User: The target is protein-glutamine gamma-glutamyltransferase from Bacillaceae.

Target sequence: MIQVKSSIVDNQFFSHSPLSKEQTMIFQTLLKERKKYTYKNEQQLLFELKLREQILHTAIRLAKSKARFTIFRFSRCNEQFWSRNHLGGFELKKNVTPADGINDIFENSQLYAFECATAIVIIFYKAVLDTIDRQTFNQLFANLLLYDWHYDEDLGVQTKTGNDYIPGDCLYFKNPDVDPEMPQWQGENTIYLGGDLYYGHGIGIKTKDEIISALNKRRKKAAKKSAYLLEQTTRVDFKYLSRFANSEQRIALPFDPSHLFIGKIGSSTFLNL

Starting minibinder sequence: SREFRRLLRRMLRRAQRNPSAFGSFFQLLLEYMDEIDDPDDARQVIRFLERHADSPTARYLLAPARAQLARLR

The two are predicted to dock like this:
Amino acid sequence: MIQVKSSIVDNQFFSHSPLSKEQTMIFQTLLKERKKYTYKNEQQLLFELKLREQILHTAIRLAKSKARFTIFRFSRCNEQFWSRNHLGGFELKKNVTPADGINDIFENSQLYAFECATAIVIIFYKAVLDTIDRQTFNQLFANLLLYDWHYDEDLGVQTKTGNDYIPGDCLYFKNPDVDPEMPQWQGENTIYLGGDLYYGHGIGIKTKDEIISALNKRRKKAAKKSAYLLEQTTRVDFKYLSRFANSEQRIALPFDPSHLFIGKIGSSTFLNL
Amino acid sequence: SREFRRLLRRMLRRAQRNPSAFGSFFQLLLEYMDEIDDPDDARQVIRFLERHADSPTARYLLAPARAQLARLR
Repeated sequence: MIQVKSSIVDNQFFSHSPLSKEQTMIFQTLLKERKKYTYKNEQQLLFELKLREQILHTAIRLAKSKARFTIFRFSRCNEQFWSRNHLGGFELKKNVTPADGINDIFENSQLYAFECATAIVIIFYKAVLDTIDRQTFNQLFANLLLYDWHYDEDLGVQTKTGNDYIPGDCLYFKNPDVDPEMPQWQGENTIYLGGDLYYGHGIGIKTKDEIISALNKRRKKAAKKSAYLLEQTTRVDFKYLSRFANSEQRIALPFDPSHLFIGKIGSSTFLNL
Repeated sequence: SREFRRLLRRMLRRAQRNPSAFGSFFQLLLEYMDEIDDPDDARQVIRFLERHADSPTARYLLAPARAQLARLR
């Protein structure tokens, strides 16, 4: 169920502003959900549809790429853009913009190998890069580190209990009887593509049952518990990120200098752990 | 190292809140247990592993974690 300002939205809400095929699927999924998704205005809703669409496109592009799955010890990056630290993380080189670093992962994907959480974070960065202004992206996400669930605070990644799965969500398959010597198969972080399709880095684009089958092949001897889809969602902060959109709102509303100031304070405070 | 301590503490905090972070955290411990250089960090890792001992991987990592703590005392 969707609420924009104070009104409940129906399937005719975008009848005068055609959506893409993927945006339509995302919109219909939000409409059918029992949970109420509340938006300040149409532009905020449209931004979520657009960013979720870019998450889907990016996941599919990564799936078709030559980027490989590996554990931290054997990670690889293009040393022209990234420095690999001793823990297997990728630190952006000082002469490289965040946008160029992220784009290189998709342009020269054969030079990269990383684990599944890093793959999800890369997808989120690339989707945001393709949704907002490039200069704004570079200001928000200075000094990138790609390692596991390490991310810039301006992504606003949040995980919640629930089964309101929307395309572009990161969903987790849990493997409770995993082989303890292969902890990379403890579970699979996936991008939900809609319908019965999920992207998992290392597994590919698969159905729910295919992902469960793949994880079940990585169980301990005499395993009794099957892998399963956890009732949990991980999302970027679509509402926060919408503040940096190049939207139709610029045409209809006066420029807000406070919005520009927000775009200039994209420093990473998560580095103060 | 300083960088490792920051990473370990962040990944532990995420694993405490979110089961989707368990695999990455357990992988970090499997690969880098011997880089834990603060006894308080080692104790927090052990406590986390004990809390999640229903996981085969958490049980497998307990002995190495306790050995690492012993080396730091």

Advisor: All structures and outcomes discussed here are computed, and none is measured by experiment.

User: The binder's Arg14, in helix 1, lies against the target's Trp149 and Tyr151 and hydrogen bonds to the Trp149 backbone. Would Arg14 to Gln be worth keeping for predicted binding?

Advisor: Not especially; predicted binding barely changes. Gln14 loses Tyr151 but keeps the hydrogen bond and the packing with Trp149, so a neutral polar side chain seems adequate. The starting design remains the parent, the best so far, on which the next variant is built.

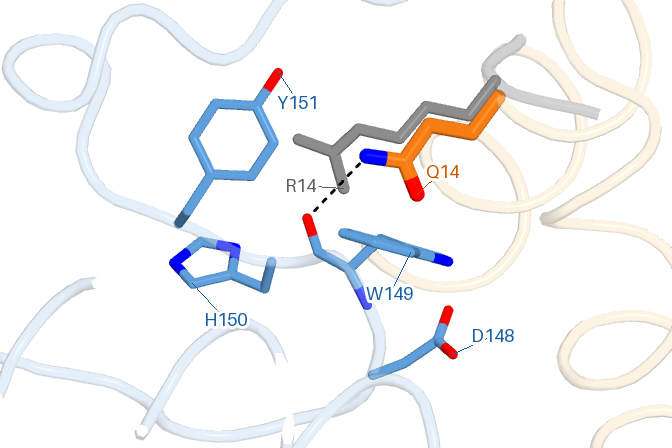
Arg14 to Gln beside the target's Trp149 and Tyr151, with the old side chain gray, the new one orange and target residues blue. Only one of the repeated predictions is pictured each time, with dashes for its possible hydrogen bonds; some don't hold up in repeat predictions, and the text doesn't count them.

User: Glu3, in the binder's first helix, sits near the target's Glu91. Is predicted binding lost with Glu3 to Met?

Advisor: No, it is gained. Met3 packs against the target's Leu87. The replacement probably helps both by removing repulsion between negative charges and by adding a hydrophobic contact. This variant becomes the parent.

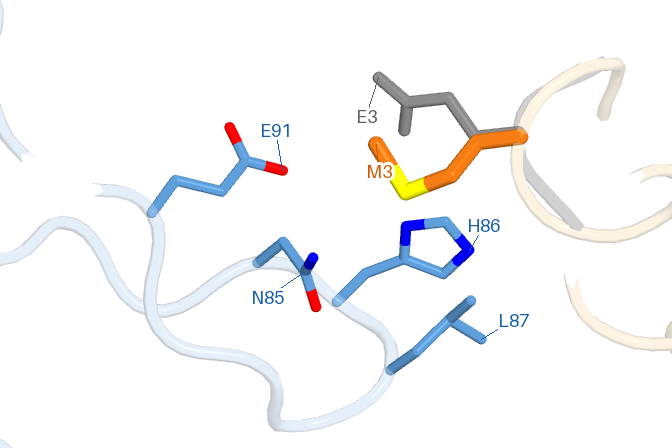
Glu3 to Met, with the target's Asn85, Leu87 and Glu91.

User: In helix 2, the binder's Gln27 rests on the target's Ile71, Phe72 and Pro183 and hydrogen bonds to the backbone of Gln184. Is Gln27 to Ile expected to make the binder stick better?

Advisor: No, predicted binding is far worse, and the binder can no longer be placed reliably, so new contacts are unknown. Despite its hydrophobic neighbors, this position may need glutamine's combination of reach and a polar tip, which isoleucine lacks. Gln27 stays.

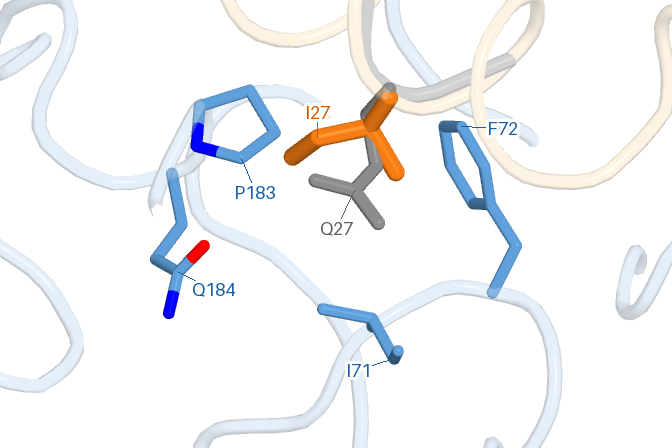
Gln27 to Ile, with the target's Ile71, Phe72, Pro183 and Gln184.

User: The binder's Ser20, early in helix 2, touches the target's Tyr172 and hydrogen bonds to Gln232. Does Ser20 to Asn push predicted affinity up or down?

Advisor: Up. Asn20 packs against the target's Trp149 and Tyr172 and hydrogen bonds to Thr234, while its backbone bonds to Trp149 and Asn189. The binder's Pro19 also gains a backbone hydrogen bond to the target's Tyr172, though Met3 and Glu31 give up the target's Leu87 and Phe72, respectively. A somewhat larger polar residue seems to fill this site better than serine. Asn20 is carried forward.

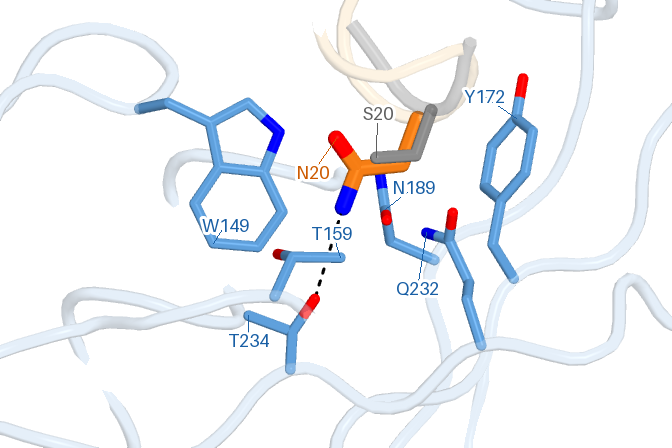
Ser20 to Asn among the target's Trp149, Tyr172, Asn189, Gln232 and Thr234.

User: The binder's Tyr32, further along helix 2, leans on the target's Leu87. Where does Tyr32 to Ala land relative to the parent?

Advisor: Far below it in predicted binding. Ala32 has no lasting contact with the target, and the binder's Met11 loses the target's Phe72. The aromatic ring probably covers Leu87 and helps hold nearby binder residues in place, which a methyl group cannot do. Tyr32 stays.

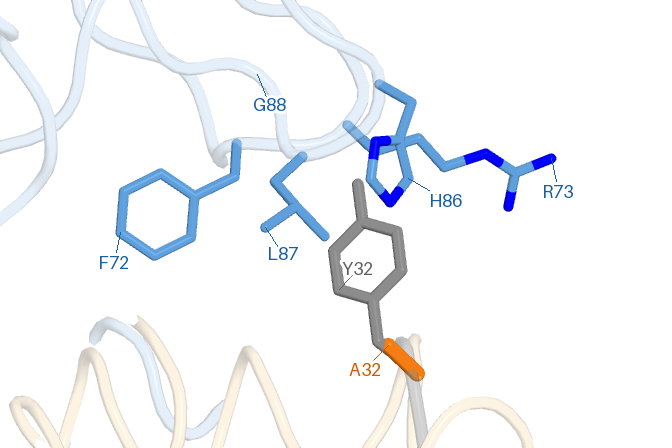
Tyr32 to Ala, with the target's Phe72, His86 and Leu87.

User: At the binder's N-terminus, Ser1 grazes the target's His86, and Met3 now rests on Asn85. Which direction does predicted binding move with Ser1 to Thr plus Met3 to Ser?

Advisor: Downward. Both new residues only brush the target's His86, and the binder's Glu35 loses its hydrogen bond to that histidine. Losing methionine's packing is a plausible cause, but the replacements come together and their effects cannot be separated. Neither is kept.

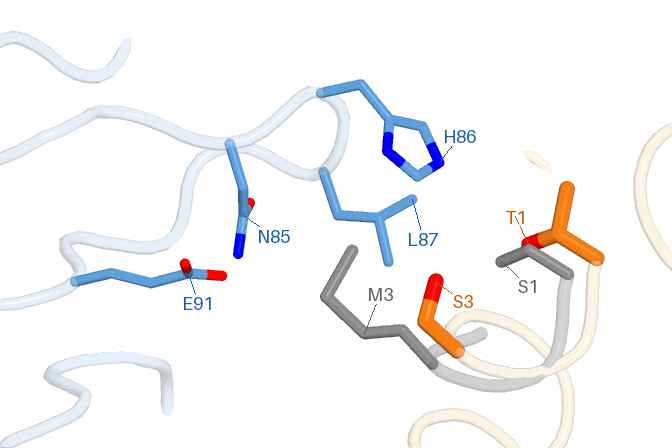
Ser1 to Thr and Met3 to Ser, with the target's Asn85, His86 and Leu87.

User: In the parent, the binder's Glu35 on helix 2 still hydrogen bonds to the target's His86. Would Glu35 to Tyr be worth adopting?

Advisor: Not especially; predicted binding is about the same. Tyr35 gives up the hydrogen bond and settles on the target's Leu87, which the binder's Met3 also regains. The added packing may simply offset the lost polar contact. The parent keeps Glu35.

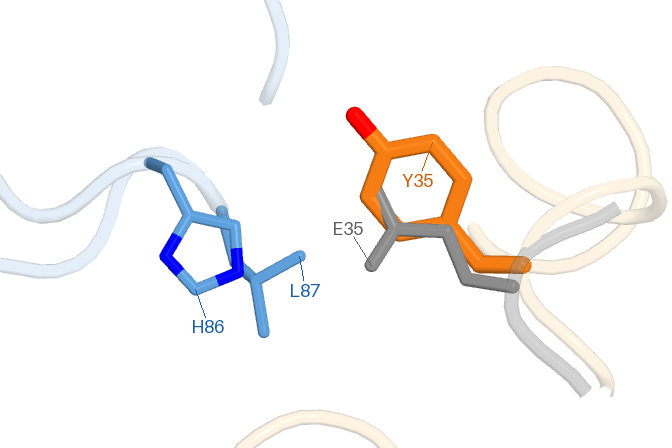
Glu35 to Tyr beside the target's His86 and Leu87.

User: The binder's Met11, in helix 1, packs against the target's Phe72, Tyr147 and Asp148, and its Phe26, in helix 2, against Pro183 and Gln186. Is predicted binding lost with Met11 to Arg plus Phe26 to Leu?

Advisor: Yes, it falls steeply, and no dependable bound arrangement emerges. Arginine may be costly to bury among aromatic rings, even with Asp148 nearby, and leucine offers less flat surface than phenylalanine. Either or both could be responsible, and the parent is unchanged.

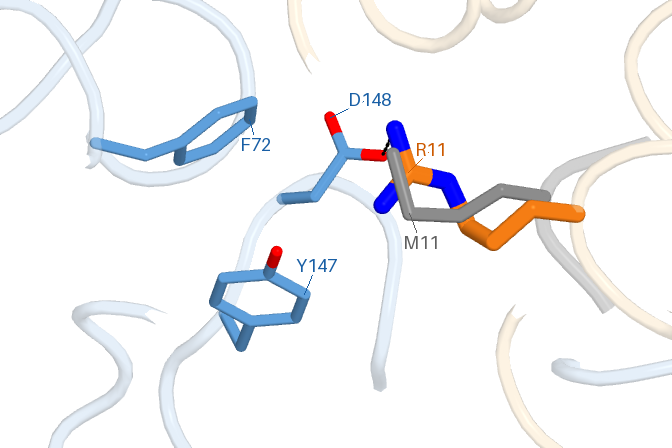
Met11 to Arg, with the target's Phe72, Tyr147 and Asp148.

User: The binder's Asn20 contacts the target's Trp149, Tyr172, Asn189 and Thr234, while its Phe26 covers Pro183 and Gln186. Is Asn20 to Tyr plus Phe26 to Ser expected to tighten binding?

Advisor: No, predicted binding is far worse, with the binder's placement uncertain. Tyrosine may be too large for the site around position 20, while serine would strip away the ring at 26. The pair does not show which matters more, and both are dropped.

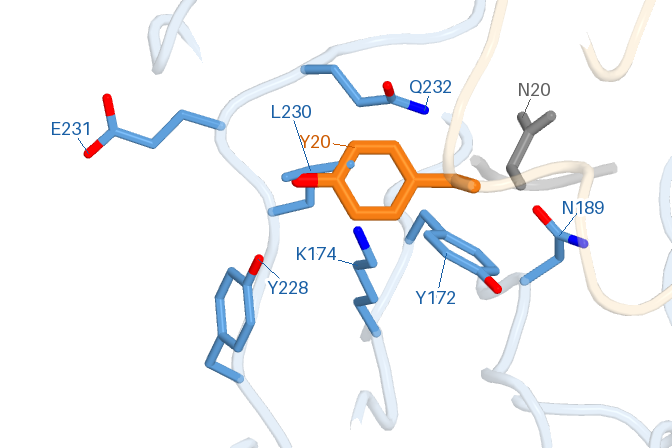
Asn20 to Tyr, with the variant laid onto the earlier design's pose near the target's Tyr172, Asn189 and Gln232.

User: On the binder's helix 2, Glu31 now only skims the target's Ile71 and Arg73, and Glu35 bonds to His86. Does Glu31 to Val plus Glu35 to Arg push predicted affinity up or down?

Advisor: Sharply down. Neither new residue holds a contact with the target, and the binder's Met11 slips off the target's Phe72. The lost His86 bond seems an incomplete explanation, since Tyr35 does without it. Added positive charge near the target's Arg73, or valine's weaker preference for helices, might contribute. Both glutamates stay.

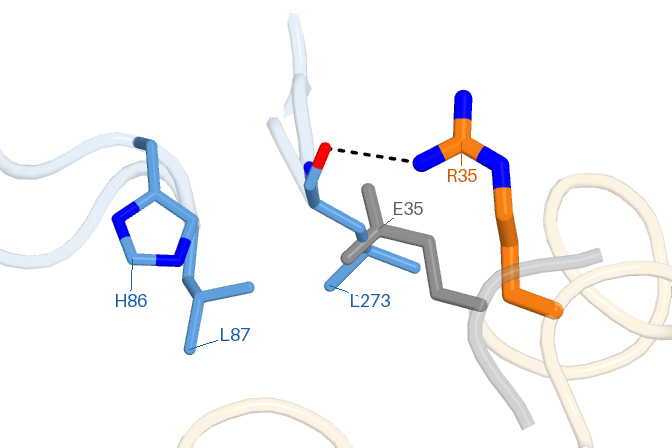
Glu35 to Arg, with the target's His86 and Leu87.

User: The binder's Phe22, in helix 2, lies against the target's Gln186. Where does Phe22 to Trp land relative to the parent?

Advisor: Above it in predicted binding. Trp22 packs on the same Gln186, so the contacts alone do not explain the gain. The broader ring may cover it more fully. This variant is the new parent.

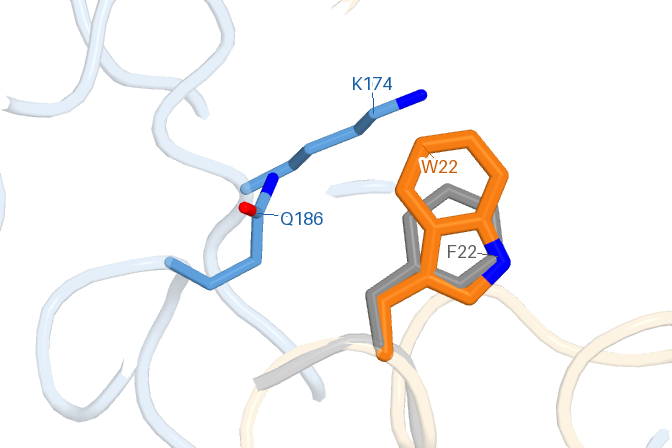
Phe22 to Trp, with the target's Lys174 and Gln186.

User: The binder's Pro19, opening helix 2, touches the target's Leu230 and bonds through its backbone to Tyr172. Its Gln27 packs on the target's Ile71, Phe72 and Pro183. Which direction does predicted binding move with Pro19 to Ala plus Gln27 to Asn?

Advisor: Steeply downward. Ala19 keeps the backbone bond but trades the target's Leu230 for Lys174. Asn27 touches the target's Phe72, Pro183 and Gln184 but misses Ile71. A need for glutamine's reach would fit both this and the isoleucine result, though losing proline's rigidity could matter too. Neither replacement is kept.

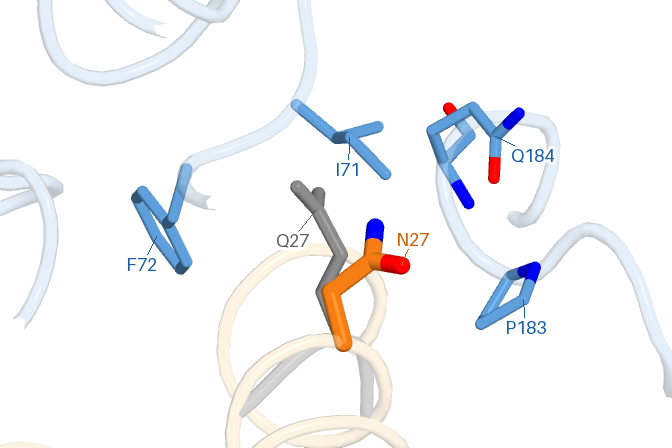
Gln27 to Asn, with the target's Ile71, Phe72, Pro183 and Gln184.

User: The binder's Leu7, in helix 1, rests on the target's Tyr147, and its Ser55, in the loop before helix 4, just brushes Gln186. Would Leu7 to Glu plus Ser55 to Asp be worth keeping?

Advisor: Yes, predicted binding improves. Glu7 packs against the target's Leu87 and Tyr147, presumably using the nonpolar stem of its side chain. Asp55 hydrogen bonds to the target's Gln186 as the binder's Thr57 lets go of it, and the binder's Arg14 regains its bond to the target's Trp149 backbone. Neither replacement can take the credit alone, and both join the parent.

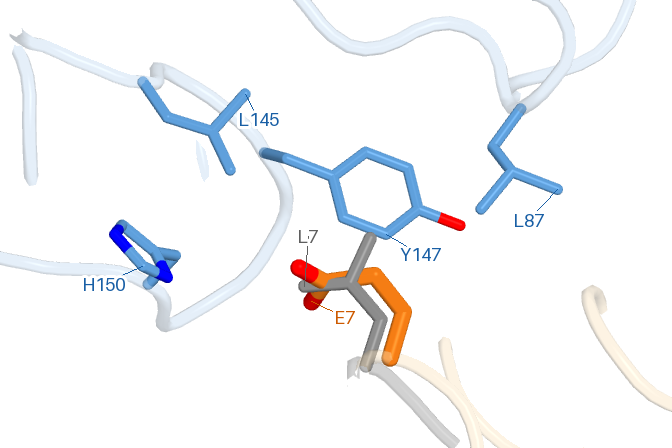
Leu7 to Glu, with the target's Leu87, Tyr147 and His150.

User: The binder's Arg14 now packs on the target's Trp149 and Tyr151 and hydrogen bonds to both. Its Pro19 lies on the target's Tyr172 and Leu230, with a backbone bond to Tyr172. Is predicted binding lost with Arg14 to Trp plus Pro19 to Trp?

Advisor: Yes, it declines. Trp14 keeps the packing without the hydrogen bonds, while Trp19 keeps proline's contacts and adds the target's Lys174. The binder's Arg10 loses its hydrogen bond to the target's His150, and its Asn18 loses those to Thr159 and Gln232. Together the bulky rings appear to disturb polar contacts worth more than the added packing. The parent stands.

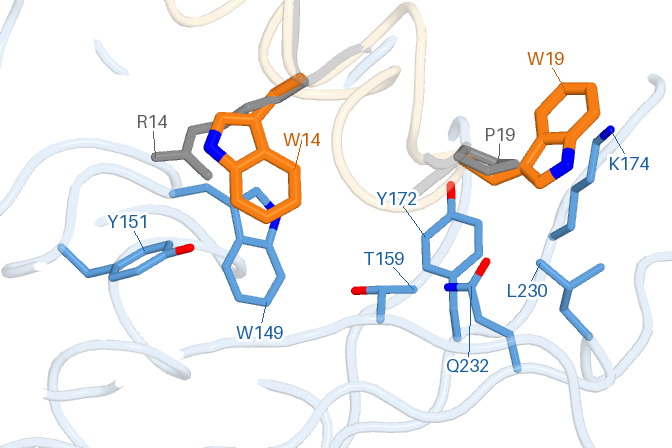
Arg14 to Trp and Pro19 to Trp, with the target's Trp149, Tyr151, Tyr172, Lys174 and Leu230.

User: The binder's Asn20 packs on the target's Trp149 and Tyr172, bonding to Trp149 and Thr234 by its side chain and to Trp149 and Asn189 by its backbone. Is Asn20 to His expected to make the binder stick better?

Advisor: No, predicted binding stays roughly where it was. His20 keeps the backbone bonds and packs on the target's Trp149, Tyr172 and Thr234, but the side-chain hydrogen bonds go, as does the packing of the binder's Pro19 on Tyr172. Filling the site with a medium-sized polar group may matter more than those particular bonds. Asn20 remains.

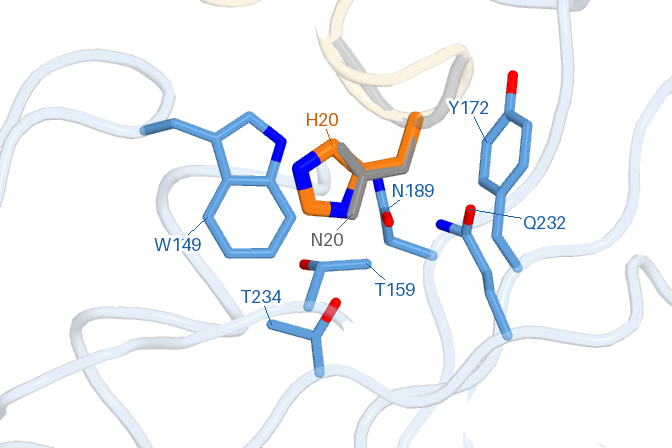
Asn20 to His among the target's Trp149, Tyr172, Asn189 and Thr234.

User: The binder's Phe26 still covers the target's Pro183 and Gln186. Does Phe26 to Tyr push predicted affinity up or down?

Advisor: Neither direction, it seems. Tyr26 covers the same residues, with some reshuffling nearby: the binder's Trp22 moves from the target's Gln186 to Lys174, and its Thr57 bonds to Gln186 again. The ring is probably what counts, consistent with the losses in the paired variants carrying leucine or serine here. The parent keeps Phe26.

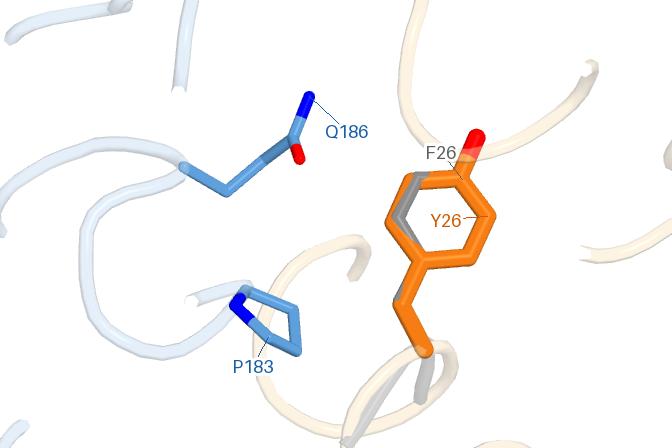
Phe26 to Tyr beside the target's Pro183 and Gln186.

User: In helix 4, the binder's Tyr60 lies on the target's Pro180 and Glu181. Where does Tyr60 to Met land relative to the parent?

Advisor: On par in predicted binding. Met60 keeps the target's Pro180 but loses Glu181, and the binder's Pro19 stops packing on the target's Tyr172. Nonpolar cover for Pro180 appears sufficient, with or without a ring. Tyr60 stays.

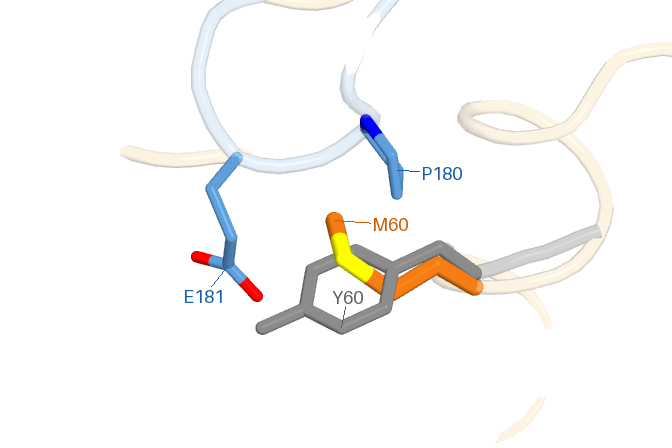
Tyr60 to Met, with the target's Pro180 and Glu181.

User: Which design is best overall, and what does this target want from a binder?

Advisor: The best carries Glu3 to Met, Leu7 to Glu, Ser20 to Asn, Phe22 to Trp and Ser55 to Asp. It is predicted to bind far better than the starting design, with a confidently modelled interface.

Final sequence: SRMFRRELRRMLRRAQRNPNAWGSFFQLLLEYMDEIDDPDDARQVIRFLERHADDPTARYLLAPARAQLARLR

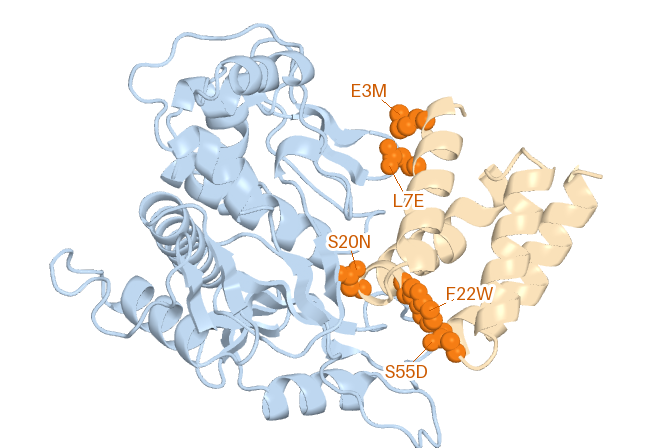
The final complex, with the target pale blue, the binder pale orange and side chains that differ from the start as orange spheres.

The predictions favor an interface carried mainly by the binder's first two helices. The clearest requirements are Gln27 against the target's Ile71 and Phe72, and Tyr32 against its Leu87. They also favor methionine over glutamate at binder position 3, near the target's Leu87 and Glu91, and a medium-sized polar residue, Asn or His, at 20, beside the target's Trp149 and Tyr172. Over the target's Gln186 and Pro183, they favor aromatic rings: Trp at 22 and Phe or Tyr at 26.

Paired variants support, less directly, keeping the binder's Met11 and Pro19 and adopting Glu7 with Asp55. There is latitude for Gln at 14, Tyr at 35 and Met at 60. The predictions argue against isoleucine at 27 and alanine at 32. On the evidence of pairs alone, they also discourage arginine at 11, tyrosine at 20, smaller side chains at 26 or 27, Val31 with Arg35, and tryptophans at both 14 and 19.